# Designing an antibody Fv against ribosomal protein uL22

The target is bacterial large ribosomal subunit protein uL22: MEVRAITRYVRISPSKAAEISRLIQGKTVTEALAIVEISPRKAARLFAKTLKSAIANAENSDKNPMKKETLKVKKAAADPGPMLRRYRPKARGMAGRIRKRMSHFTVVLTDE

The starting heavy (HC) and light (LC) chains, each numbered sequentially: VH: QVQLQESGPGLVKPSQTLSLTCSFSGFSSKKDYWAVGWIRQPSGKGLEWLAYIDDDDDKLYNPSLKSRLTISKDTSKNQVSLKITSVTAADTAVYFCARFWPLGPEYWGQGTLVTVSS VL: DIQMTQSTSSLSASVGDRVTITCRASQRINDRLAWYQQKPGKAVKLLIYYANILQSGVPSRFSGSGSGTDYTLTISSLQQEDFATYFCQQWYTYTPTFGQGTKLEIK

Modelled complex:
């Protein structure tokens, strides 16, 4: 059985978020919660919200409610939004980007 | 419920400009971040991505076709349009619009056939 | 560009068969791989994303596997409605690219 949660438009770059997603991938929910709750990283706090949403979806499923203790993280991923350009040149001498990076977080839990 | 529908001219003469419109629903609220793009399929051939545009008006084009493509949106009408200039018989294809999530087409329209013929 | 190769252009199979369709990427794509089903006159349907996650509403007889550069779509017990063309697509880069397709035909 699989249950998912998606958090869209998270204000963090996918590369920073991937550091956390790799750590929780394949972990039990108990282990993954410990990792994201202990870490001082902004990405960990943001992933914790998606992870908790996935746990709630699993526990509150109308069809097949699952127990938190049986859950593992099958997938944890951060992907870019449709941000097609990371840099748009303005006038010569201007630094920085016109728009901020965003990510979509995906967490899939399984009881197998 | 996400839905997309293509409209196009059916028949276009060589050297003219092909114009396509995608009408969509089920997203585009002010808090949604979205992208809509175009994919085509010549008869009996594979799928070729053409372009996409997002709600912030950021655009990306297939590099092999970039000089001939223009993508635009009309947010008030929930529409995305594609123009292809200087068409030839090689542009004969079924044209699909799709919502991209995040960088791949998640929901597709049914497609519209465009034939380039004298 | 990342080239996606489906080495088999067509397969013949019977209802009830287990069918596998393969897809190879020209470089590693970190499981950013989707599978699509195309039937004539119908909208293309997303089946699998992240290489092995089933899209909502897709029958459980469909599954995906693989990693790195090599990916597989499996249909565990083929049904009449599964005769279609199947495409893989990478979404690791900003330029999405598709495999050439594998047409699954009735034997």
């Amino acid at each position: 059985m699989e249950v998912r949660a998606i958090t869209r438009y998270v204000r963090i770059s996918p590369s920073k978020a991937a550091e956390i997603s790799r750590l929780i991938q394949g972990k039990t929910v108990t282990e993954a919660l410990a990792i994201v709750e202990i870490s001082p990283r902004k990405a960990a706090r943001l992933f914790a919200k998606t992870l908790k949403s996935a746990i709630a979806n699993a526990e509150n499923s109308d069809k097949n409610p699952m127990k938190k203790e049986t859950l593992k993280v099958k997938k944890a991923a951060a992907d870019p939004g449709p941000m097609l350009r990371r840099y748009r040149p303005k006038a010569r001498g201007m630094a920085g980007r016109i728009r901020k990076r965003m990510s979509h977080f995906t967490v899939v839990l399984t009881d197998e | 419920q996400v839905q997309l529908q293509e409209s196009g001219p059916g028949l276009v003469k060589p050297s003219q400009t092909l114009s396509l419109t995608c009408s969509f629903s089920g997203f585009s609220s002010k808090k949604d971040y979205w992208a809509v793009g175009w994919i085509r399929q010549p008869s009996g051939k594979g799928l070729e991505w053409l372009a996409y545009i997002d709600d912030d008006d950021d655009k990306l084009y297939n590099p092999s076709l970039k000089s001939r493509l223009t993508i635009s949106k009309d947010t008030s009408k929930n529409q995305v349009s594609l123009k292809i200039t200087s068409v030839t018989a090689a542009d004969t294809a079924v044209y699909f619009c799709a919502r991209f999530w995040p960088l791949g087409p998640e929901y597709w329209g049914q497609g519209t056939l465009v034939t380039v013929s004298s | 560009d990342i080239q996606m190769t489906q080495s088999t252009s067509s397969l013949s199979a019977s209802v009830g068969d287990r069918v596998t369709i393969t897809c190879r990427a020209s470089q590693r794509i970190n499981d950013r791989l989707a599978w699509y089903q195309q039937k004539p006159g119908k909208a293309v349907k997303l089946l699998i994303y992240y290489a092995n996650i089933l899209q909502s509403g897709v029958p459980s007889r469909f599954s995906g596997s693989g990693s790195g550069t090599d990916y597989t779509l499996t249909i565990s017990s083929l049904q009449q409605e599964d005769f279609a063309t199947y495409f893989c697509q990478q979404w690791y880069t900003y330029t999405p690219t598709f495999g050439q397709g594998t047409k699954l035909e009735i034997k």

All structures and binding effects here are computed, and would need experiments to confirm them.

## The CDR loops and nearby framework

Does the HC Leu60→Tyr/LC Arg32→Lys/LC Trp91→His variant lose affinity for the target? Yes, predicted affinity falls. Neither it nor the starting design can be placed reliably on uL22, so contacts cannot explain the drop. The starting design remains the template, the best design so far.

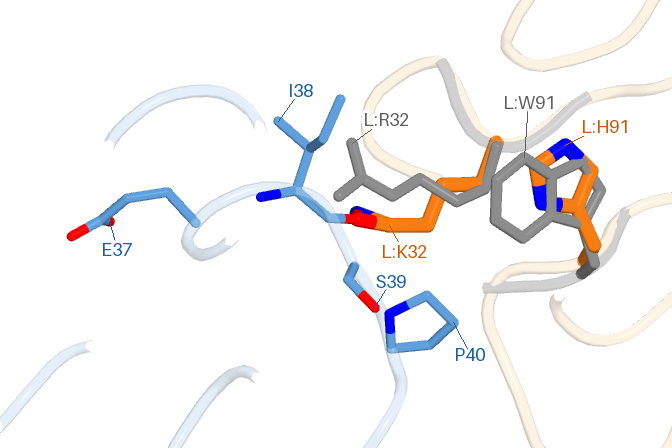
LC Arg32→Lys/Trp91→His near target Glu37, Ile38, Ser39 and Pro40, with the old binder overlaid on the new pose (old side chains gray, new orange, target blue). These views use one predicted model apiece and draw its polar contacts as dashes; the text follows the consensus of the predictions, so the two can differ.

Would you agree that HC Tyr33→Met/Trp101→Val makes a better binder than the template? Yes, it is predicted to bind better. The Fv now settles into a defined position, although neither new residue holds a steady target contact. Removing bulky rings may let CDR-H1 and CDR-H3 fit the surface. Both mutations enter the template.

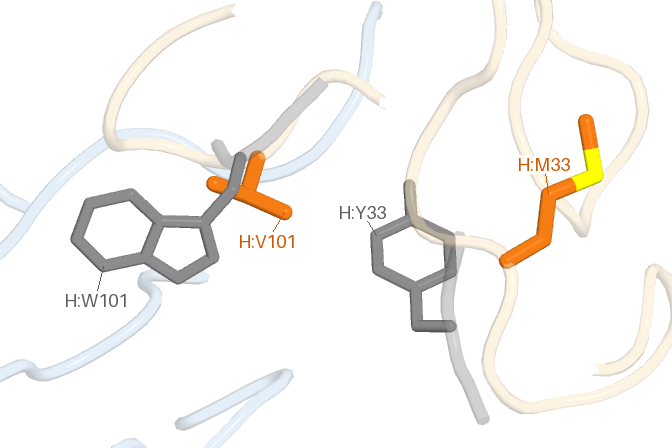
HC Tyr33→Met/Trp101→Val, with the old binder overlaid on the new pose and no target residue close enough to draw.

How does HC Trp34→Val/LC Asp31→Asn affect binding strength? Predicted strength decreases sharply. In the template, HC Trp34 lies against target Ile6, Arg8 and His104, while LC Asp31 forms a salt bridge with target Lys75. The variant has no dependable placement, perhaps because valine cannot span that patch and asparagine lacks the charge. The template stays.

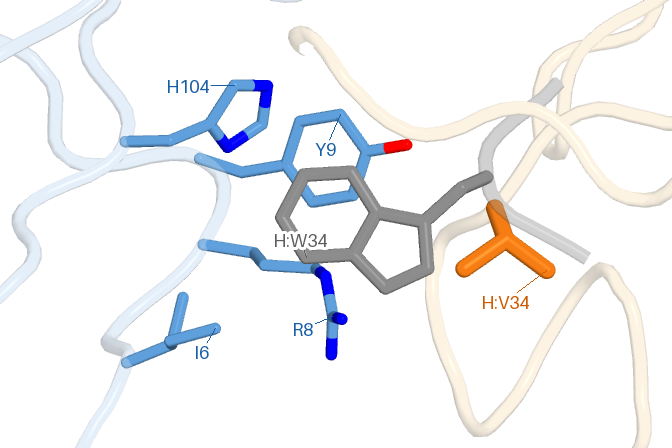
HC Trp34→Val beside target Ile6, Arg8, Tyr9 and His104.

Does LC Tyr49→Pro/Asn52→Ile leave binding better or worse than the template's? Far worse, by prediction. Framework residue LC Tyr49 rests on target Arg4, and LC Asn52 has a backbone hydrogen bond with target Lys74. The rejected variant no longer docks convincingly. Proline removes the ring and may also distort the entry to CDR-L2.

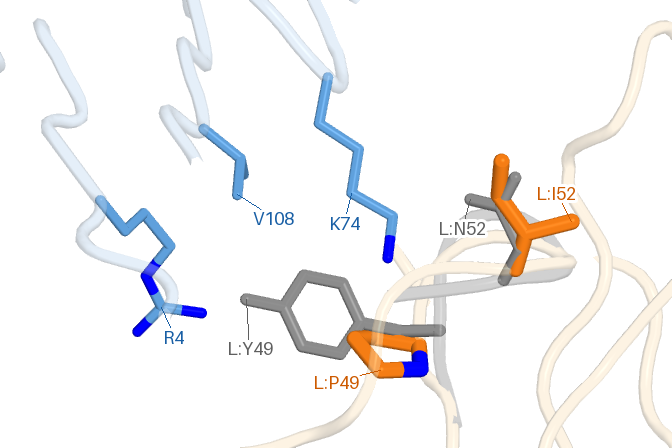
LC Tyr49→Pro/Asn52→Ile overlaid on the template's pose, with target Arg4, Lys74 and Val108.

## CDR-H2 and the surrounding loops

Is affinity lost with HC Asp54→Leu/LC Tyr50→Gln? Yes, the computed loss is large. HC Asp54 only grazes target Pro82 and Met83, but LC Tyr50 covers target Lys75, Ala77 and Thr106 and hydrogen-bonds to target Asp79. Flexible glutamine may be a poor substitute for that flat ring. The variant has no clear binding position and is dropped.

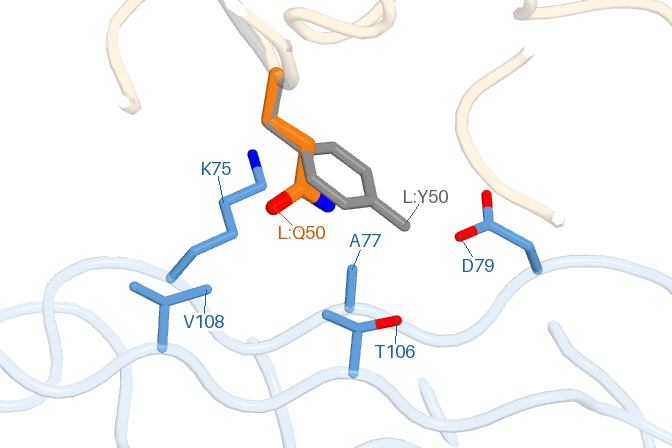
LC Tyr50→Gln overlaid on the template's pose, with target Lys75, Ala77, Asp79 and Thr106.

Is it fair to call HC Ala35→Met/HC Asp56→Glu/LC Thr93→Asn an improvement? No, modelled binding is much weaker. Of the original residues, only HC Asp56 steadily engages uL22, through packing and a salt bridge with target Arg99. Glutamate keeps that charge, and the variant's placement is uncertain, so the cause is unclear. The template stands.

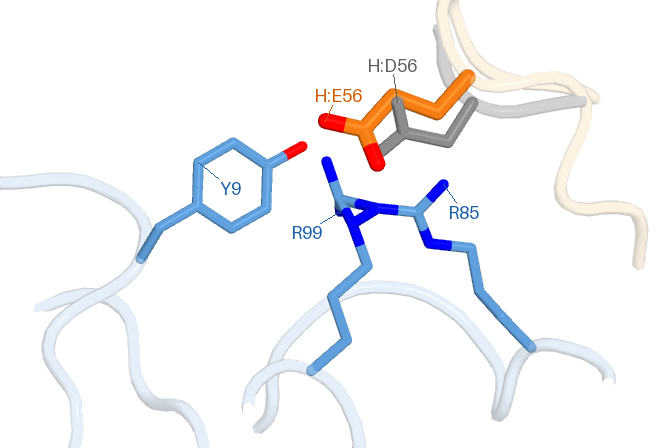
HC Asp56→Glu overlaid on the template's pose, with target Tyr9, Arg85 and Arg99.

What does HC Tyr52→Asp/Asp58→Leu do to binding strength? It is predicted to fall steeply. Both original residues lean on target Met83, and HC Asp58 pairs with target Arg85. The discarded variant finds no reliable fit, plausibly because it puts a charge beside nonpolar methionine while removing the arginine's partner.

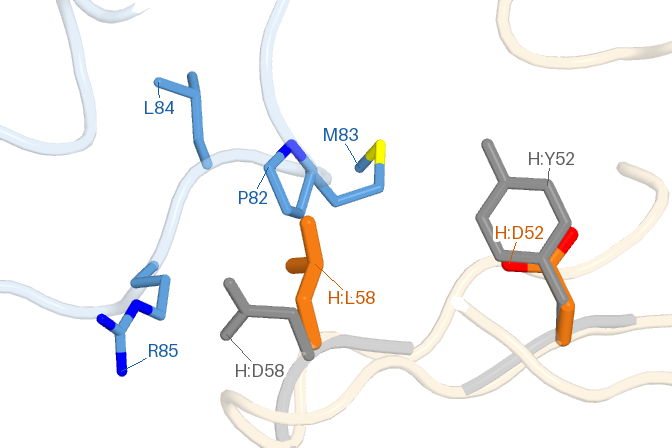
HC Tyr52→Asp/Asp58→Leu overlaid on the template's pose, with target Pro82, Met83, Leu84 and Arg85.

Is binding better or worse with HC Leu103→Gly/LC Asp31→Ser/LC Tyr94→Met? The prediction is much worse. Serine cannot keep LC Asp31's salt bridge to target Lys75, and methionine replaces a ring resting on target Pro80 and Met83. HC Leu103 has no steady contact, though glycine could loosen its loop. With no trustworthy docking, these effects cannot be separated, and none of the mutations is kept.

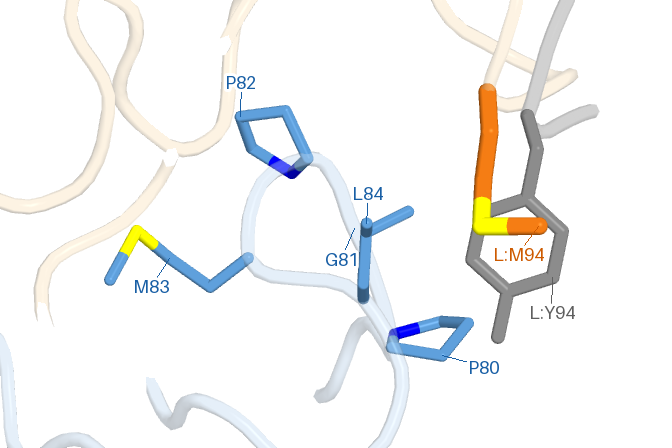
LC Tyr94→Met beside target Pro80 through Leu84.

Does HC Asp32→Pro/LC Tyr49→His cost affinity? Yes, expected affinity drops greatly. HC Asp32 merely brushes target Arg8, while LC Tyr49 supports target Arg4. Proline may bend CDR-H1, and histidine offers arginine a smaller face. The variant's position is unresolved, and the template holds.

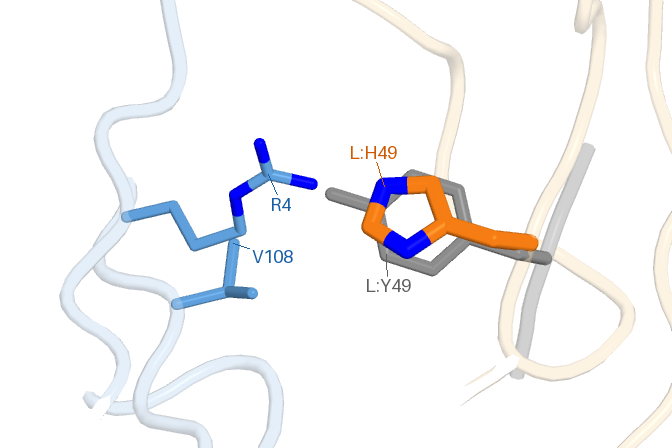
LC Tyr49→His beside target Arg4 and Val108.

Would you agree that HC Lys31→Trp/HC Asp58→Gln/LC Asn52→Arg beats the template? No, it is computed to bind far worse. HC Lys31 only skims target Arg8, but HC Asp58 bridges to target Arg85, and LC Asn52 bonds with target Lys74. Neutralizing the acid and adding a positive charge near lysine could both hurt. The variant lacks a credible placement and is set aside.

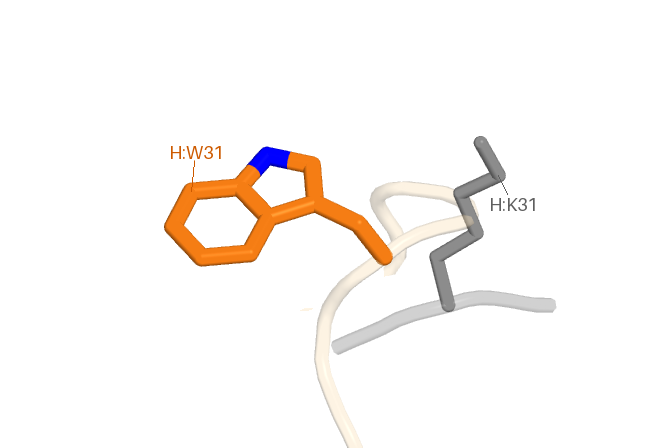
HC Lys31→Trp overlaid on the template's pose, with no target residue near enough to draw.

## The target strands around Tyr9 and Asp79

What is the impact of HC Gly104→Leu/LC Tyr50→Phe/LC Tyr94→Met? Predicted binding strength increases. LC Phe50 gives up the hydrogen bond to target Asp79 but still covers target Lys75, Ala77 and Thr106, suggesting that the ring matters more than the hydroxyl. LC Met94 stays on target Pro80 and trades target Met83 for Gly81. HC Leu104, like the glycine, makes no lasting contact.

Elsewhere, HC Asp54 gains a hydrogen bond to target Tyr9, while HC Trp34 leaves target His104 and HC Asp56 leaves target Arg99. No single mutation can take the credit, and all three join the template.

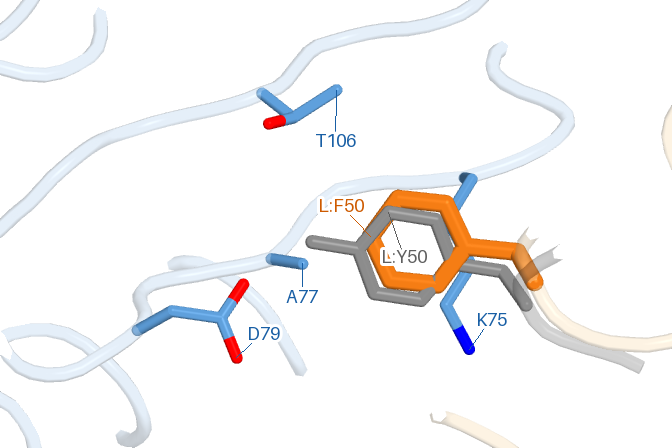
LC Tyr50→Phe beside target Lys75, Ala77, Asp79 and Thr106.

Is the HC Asp56→Glu/LC Pro96→Leu variant a stronger or weaker binder than the template? Stronger, as modelled. The longer glutamate lies against target Tyr9, which aspartate hardly reaches. LC position 96 has no steady contact either way, yet LC Trp91 gains a hydrogen bond to target Asp79 and LC Met94 leaves target Gly81, possibly because CDR-L3 relaxes without proline. Both mutations carry forward, including one previously rejected in different company.

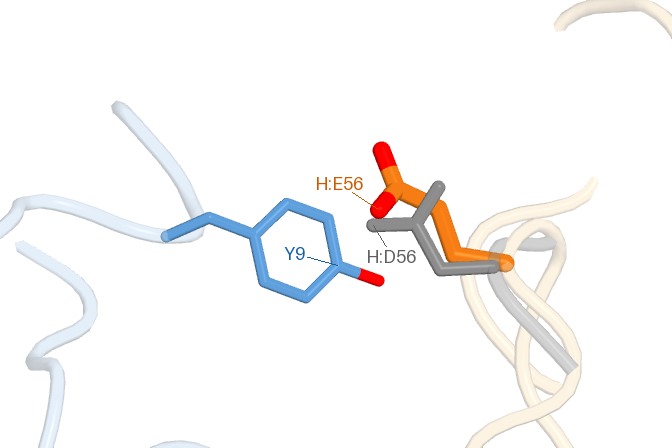
HC Asp56→Glu beside target Tyr9.

Does the HC Leu103→Val/LC Asp31→Phe/LC Arg32→Ala variant lose affinity? Yes, the predicted loss is severe. Despite sitting near the like-charged target Lys75, LC Arg32 forms a salt bridge with target Asp79 and a hydrogen bond to the backbone of target Ala78. Alanine can do neither, a likely cost, since the other two original residues touch the target only lightly. The variant cannot be docked with confidence, so the template stays.

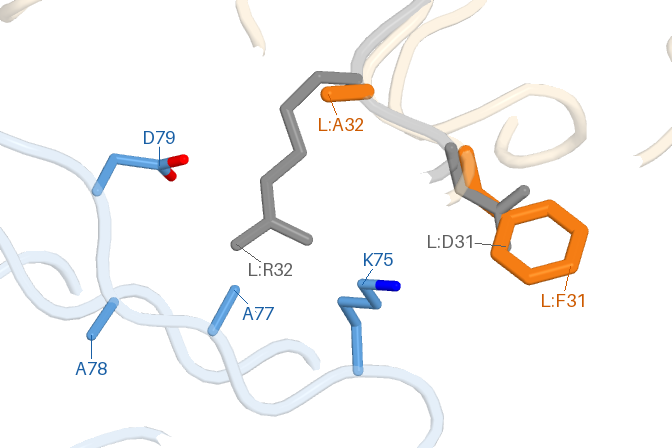
LC Asp31→Phe/Arg32→Ala overlaid on the template's pose, with target Lys75, Ala77, Ala78 and Asp79.

Is HC Ala35→Met/LC Asn52→Asp a better binder than the template? No, it is expected to bind worse. LC position 52 grazes target Lys74 as before. HC Met35 newly brushes target Arg8, Tyr9 and Pro82, and HC Met33 meets target Arg8. However, HC Trp34 comes off target Ile6 and Arg8, and HC Asp55 loses its hydrogen bond to target Tyr9. The extra bulk may displace better contacts, and the pair is dropped.

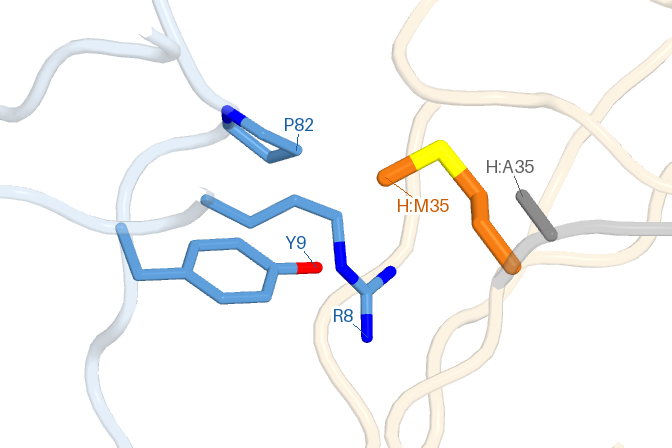
HC Ala35→Met beside target Arg8, Tyr9 and Pro82.

## CDR-H3 and the interface edges

How does binding strength respond to HC Glu56→Ile/HC Glu106→Trp/LC Tyr49→Phe? Computed strength decreases greatly. HC Ile56 keeps target Tyr9 and adds target Pro82, and LC Phe49 still supports target Arg4. HC Trp106 also lies against that arginine, but replaces a salt bridge to it. Added packing apparently cannot repay the lost charge pairing, so the template is unchanged.

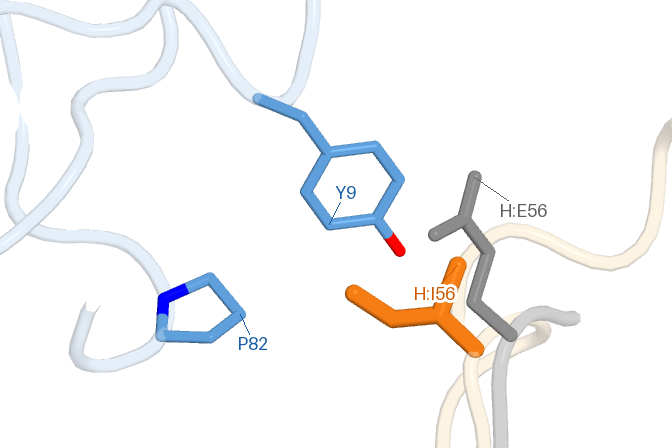
HC Glu56→Ile beside target Tyr9 and Pro82.

Does HC Lys30→Pro/LC Met94→Leu leave the Fv binding better or worse? Better, according to the prediction. HC position 30 has no steady contact before or after, and LC Leu94 sits on target Pro80 as methionine does. The contacts do not explain the gain, though reduced flexibility might. This variant becomes the template.

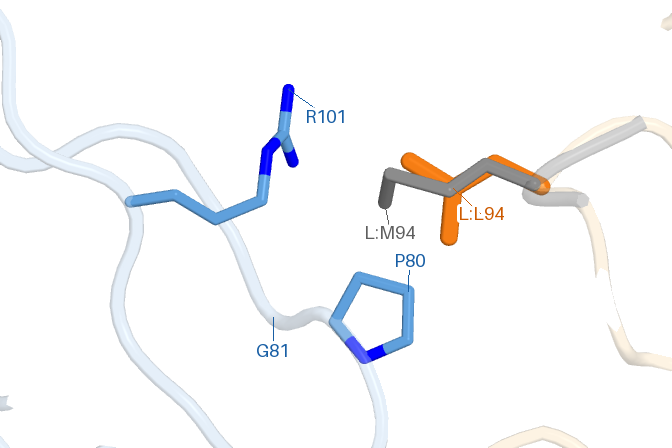
LC Met94→Leu beside target Pro80, Gly81 and Arg101.

Is affinity lost with HC Leu103→Gly/LC Ile53→Leu? Yes, modelled affinity falls sharply. LC Leu53 keeps target Lys74 and Lys75 but misses target Val108, and glycine loses HC Leu103's light touch on target Asp79 and Pro80. Contacts of HC Asp55, HC Asp58 and LC Tyr49 with target Tyr9, Pro82 and Arg4, respectively, also go, suggesting a wider shift. Neither mutation is kept.

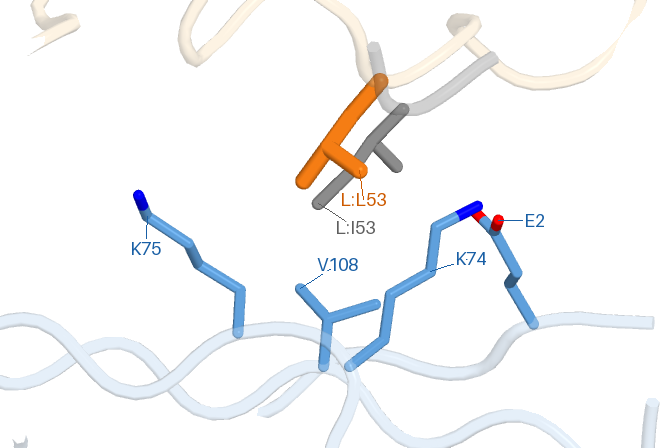
LC Ile53→Leu beside target Glu2, Lys74, Lys75 and Val108.

Would you agree that HC Val101→Phe/Leu103→Gly improves on the template? No, predicted binding is far worse. HC Phe101 presses on target Arg4 and Ile6, which valine only skims, while HC Gly103 loses touch with uL22. The hydrogen bonds from HC Asp55 to target Tyr9 and LC Trp91 to target Asp79 disappear, as does LC Tyr49's packing against target Arg4. Crowding or a looser loop could be responsible. The template stays.

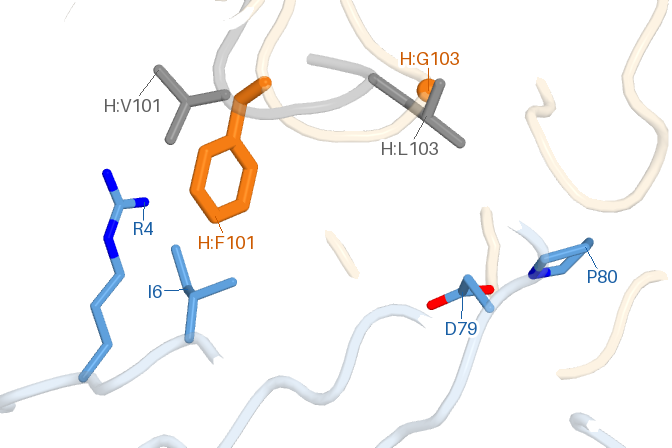
HC Val101→Phe/Leu103→Gly beside target Arg4, Ile6, Asp79 and Pro80.

## The whole interface

The best design comes from the HC Lys30→Pro/LC Met94→Leu round and is predicted to bind far better than the start. Relative to the starting design, it carries HC Lys30→Pro/Tyr33→Met/Asp56→Glu/Trp101→Val/Gly104→Leu and LC Tyr50→Phe/Tyr94→Leu/Pro96→Leu.

Its sequence is: VH: QVQLQESGPGLVKPSQTLSLTCSFSGFSSPKDMWAVGWIRQPSGKGLEWLAYIDDEDDKLYNPSLKSRLTISKDTSKNQVSLKITSVTAADTAVYFCARFVPLLPEYWGQGTLVTVSS VL: DIQMTQSTSSLSASVGDRVTITCRASQRINDRLAWYQQKPGKAVKLLIYFANILQSGVPSRFSGSGSGTDYTLTISSLQQEDFATYFCQQWYTLTLTFGQGTKLEIK

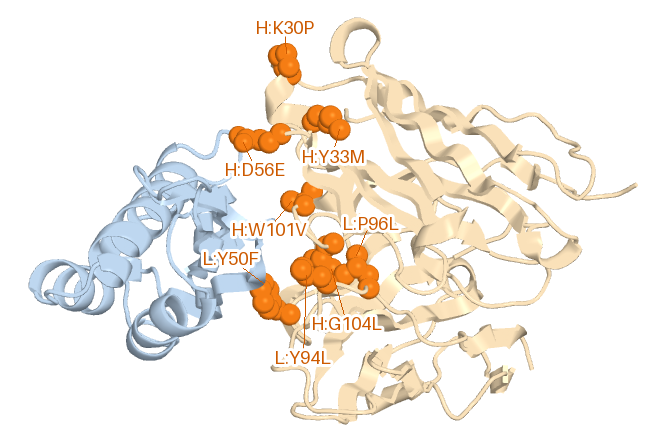
The final complex, with the target pale blue, the binder pale orange and side chains that differ from the start as orange spheres.

The predictions favor rings and nonpolar side chains against the target's strands. HC Trp34 covers target Ile6 and Arg8, HC Pro102 meets target Ile6 and His104, and LC Tyr49 supports target Arg4. LC Phe50 and Ile53 cover the patch around target Lys75, Ala77 and Val108, and LC Leu94 rests on target Pro80.

They also favor complementary charges: HC Glu106 for target Arg4, HC Asp55 for target Arg8, LC Asp31 for target Lys75, and LC Arg32 for target Asp79, which also accepts a hydrogen bond from LC Trp91. Target Tyr9 takes hydrogen bonds with HC Asp54 and Asp55 and packing from HC Glu56.

Because every round combines mutations, lessons about single positions remain inferences. With that caution, the predictions favor keeping these charge pairs and rings, and avoiding bulk at HC 35, large aromatics at HC 101 and glycine at HC 103.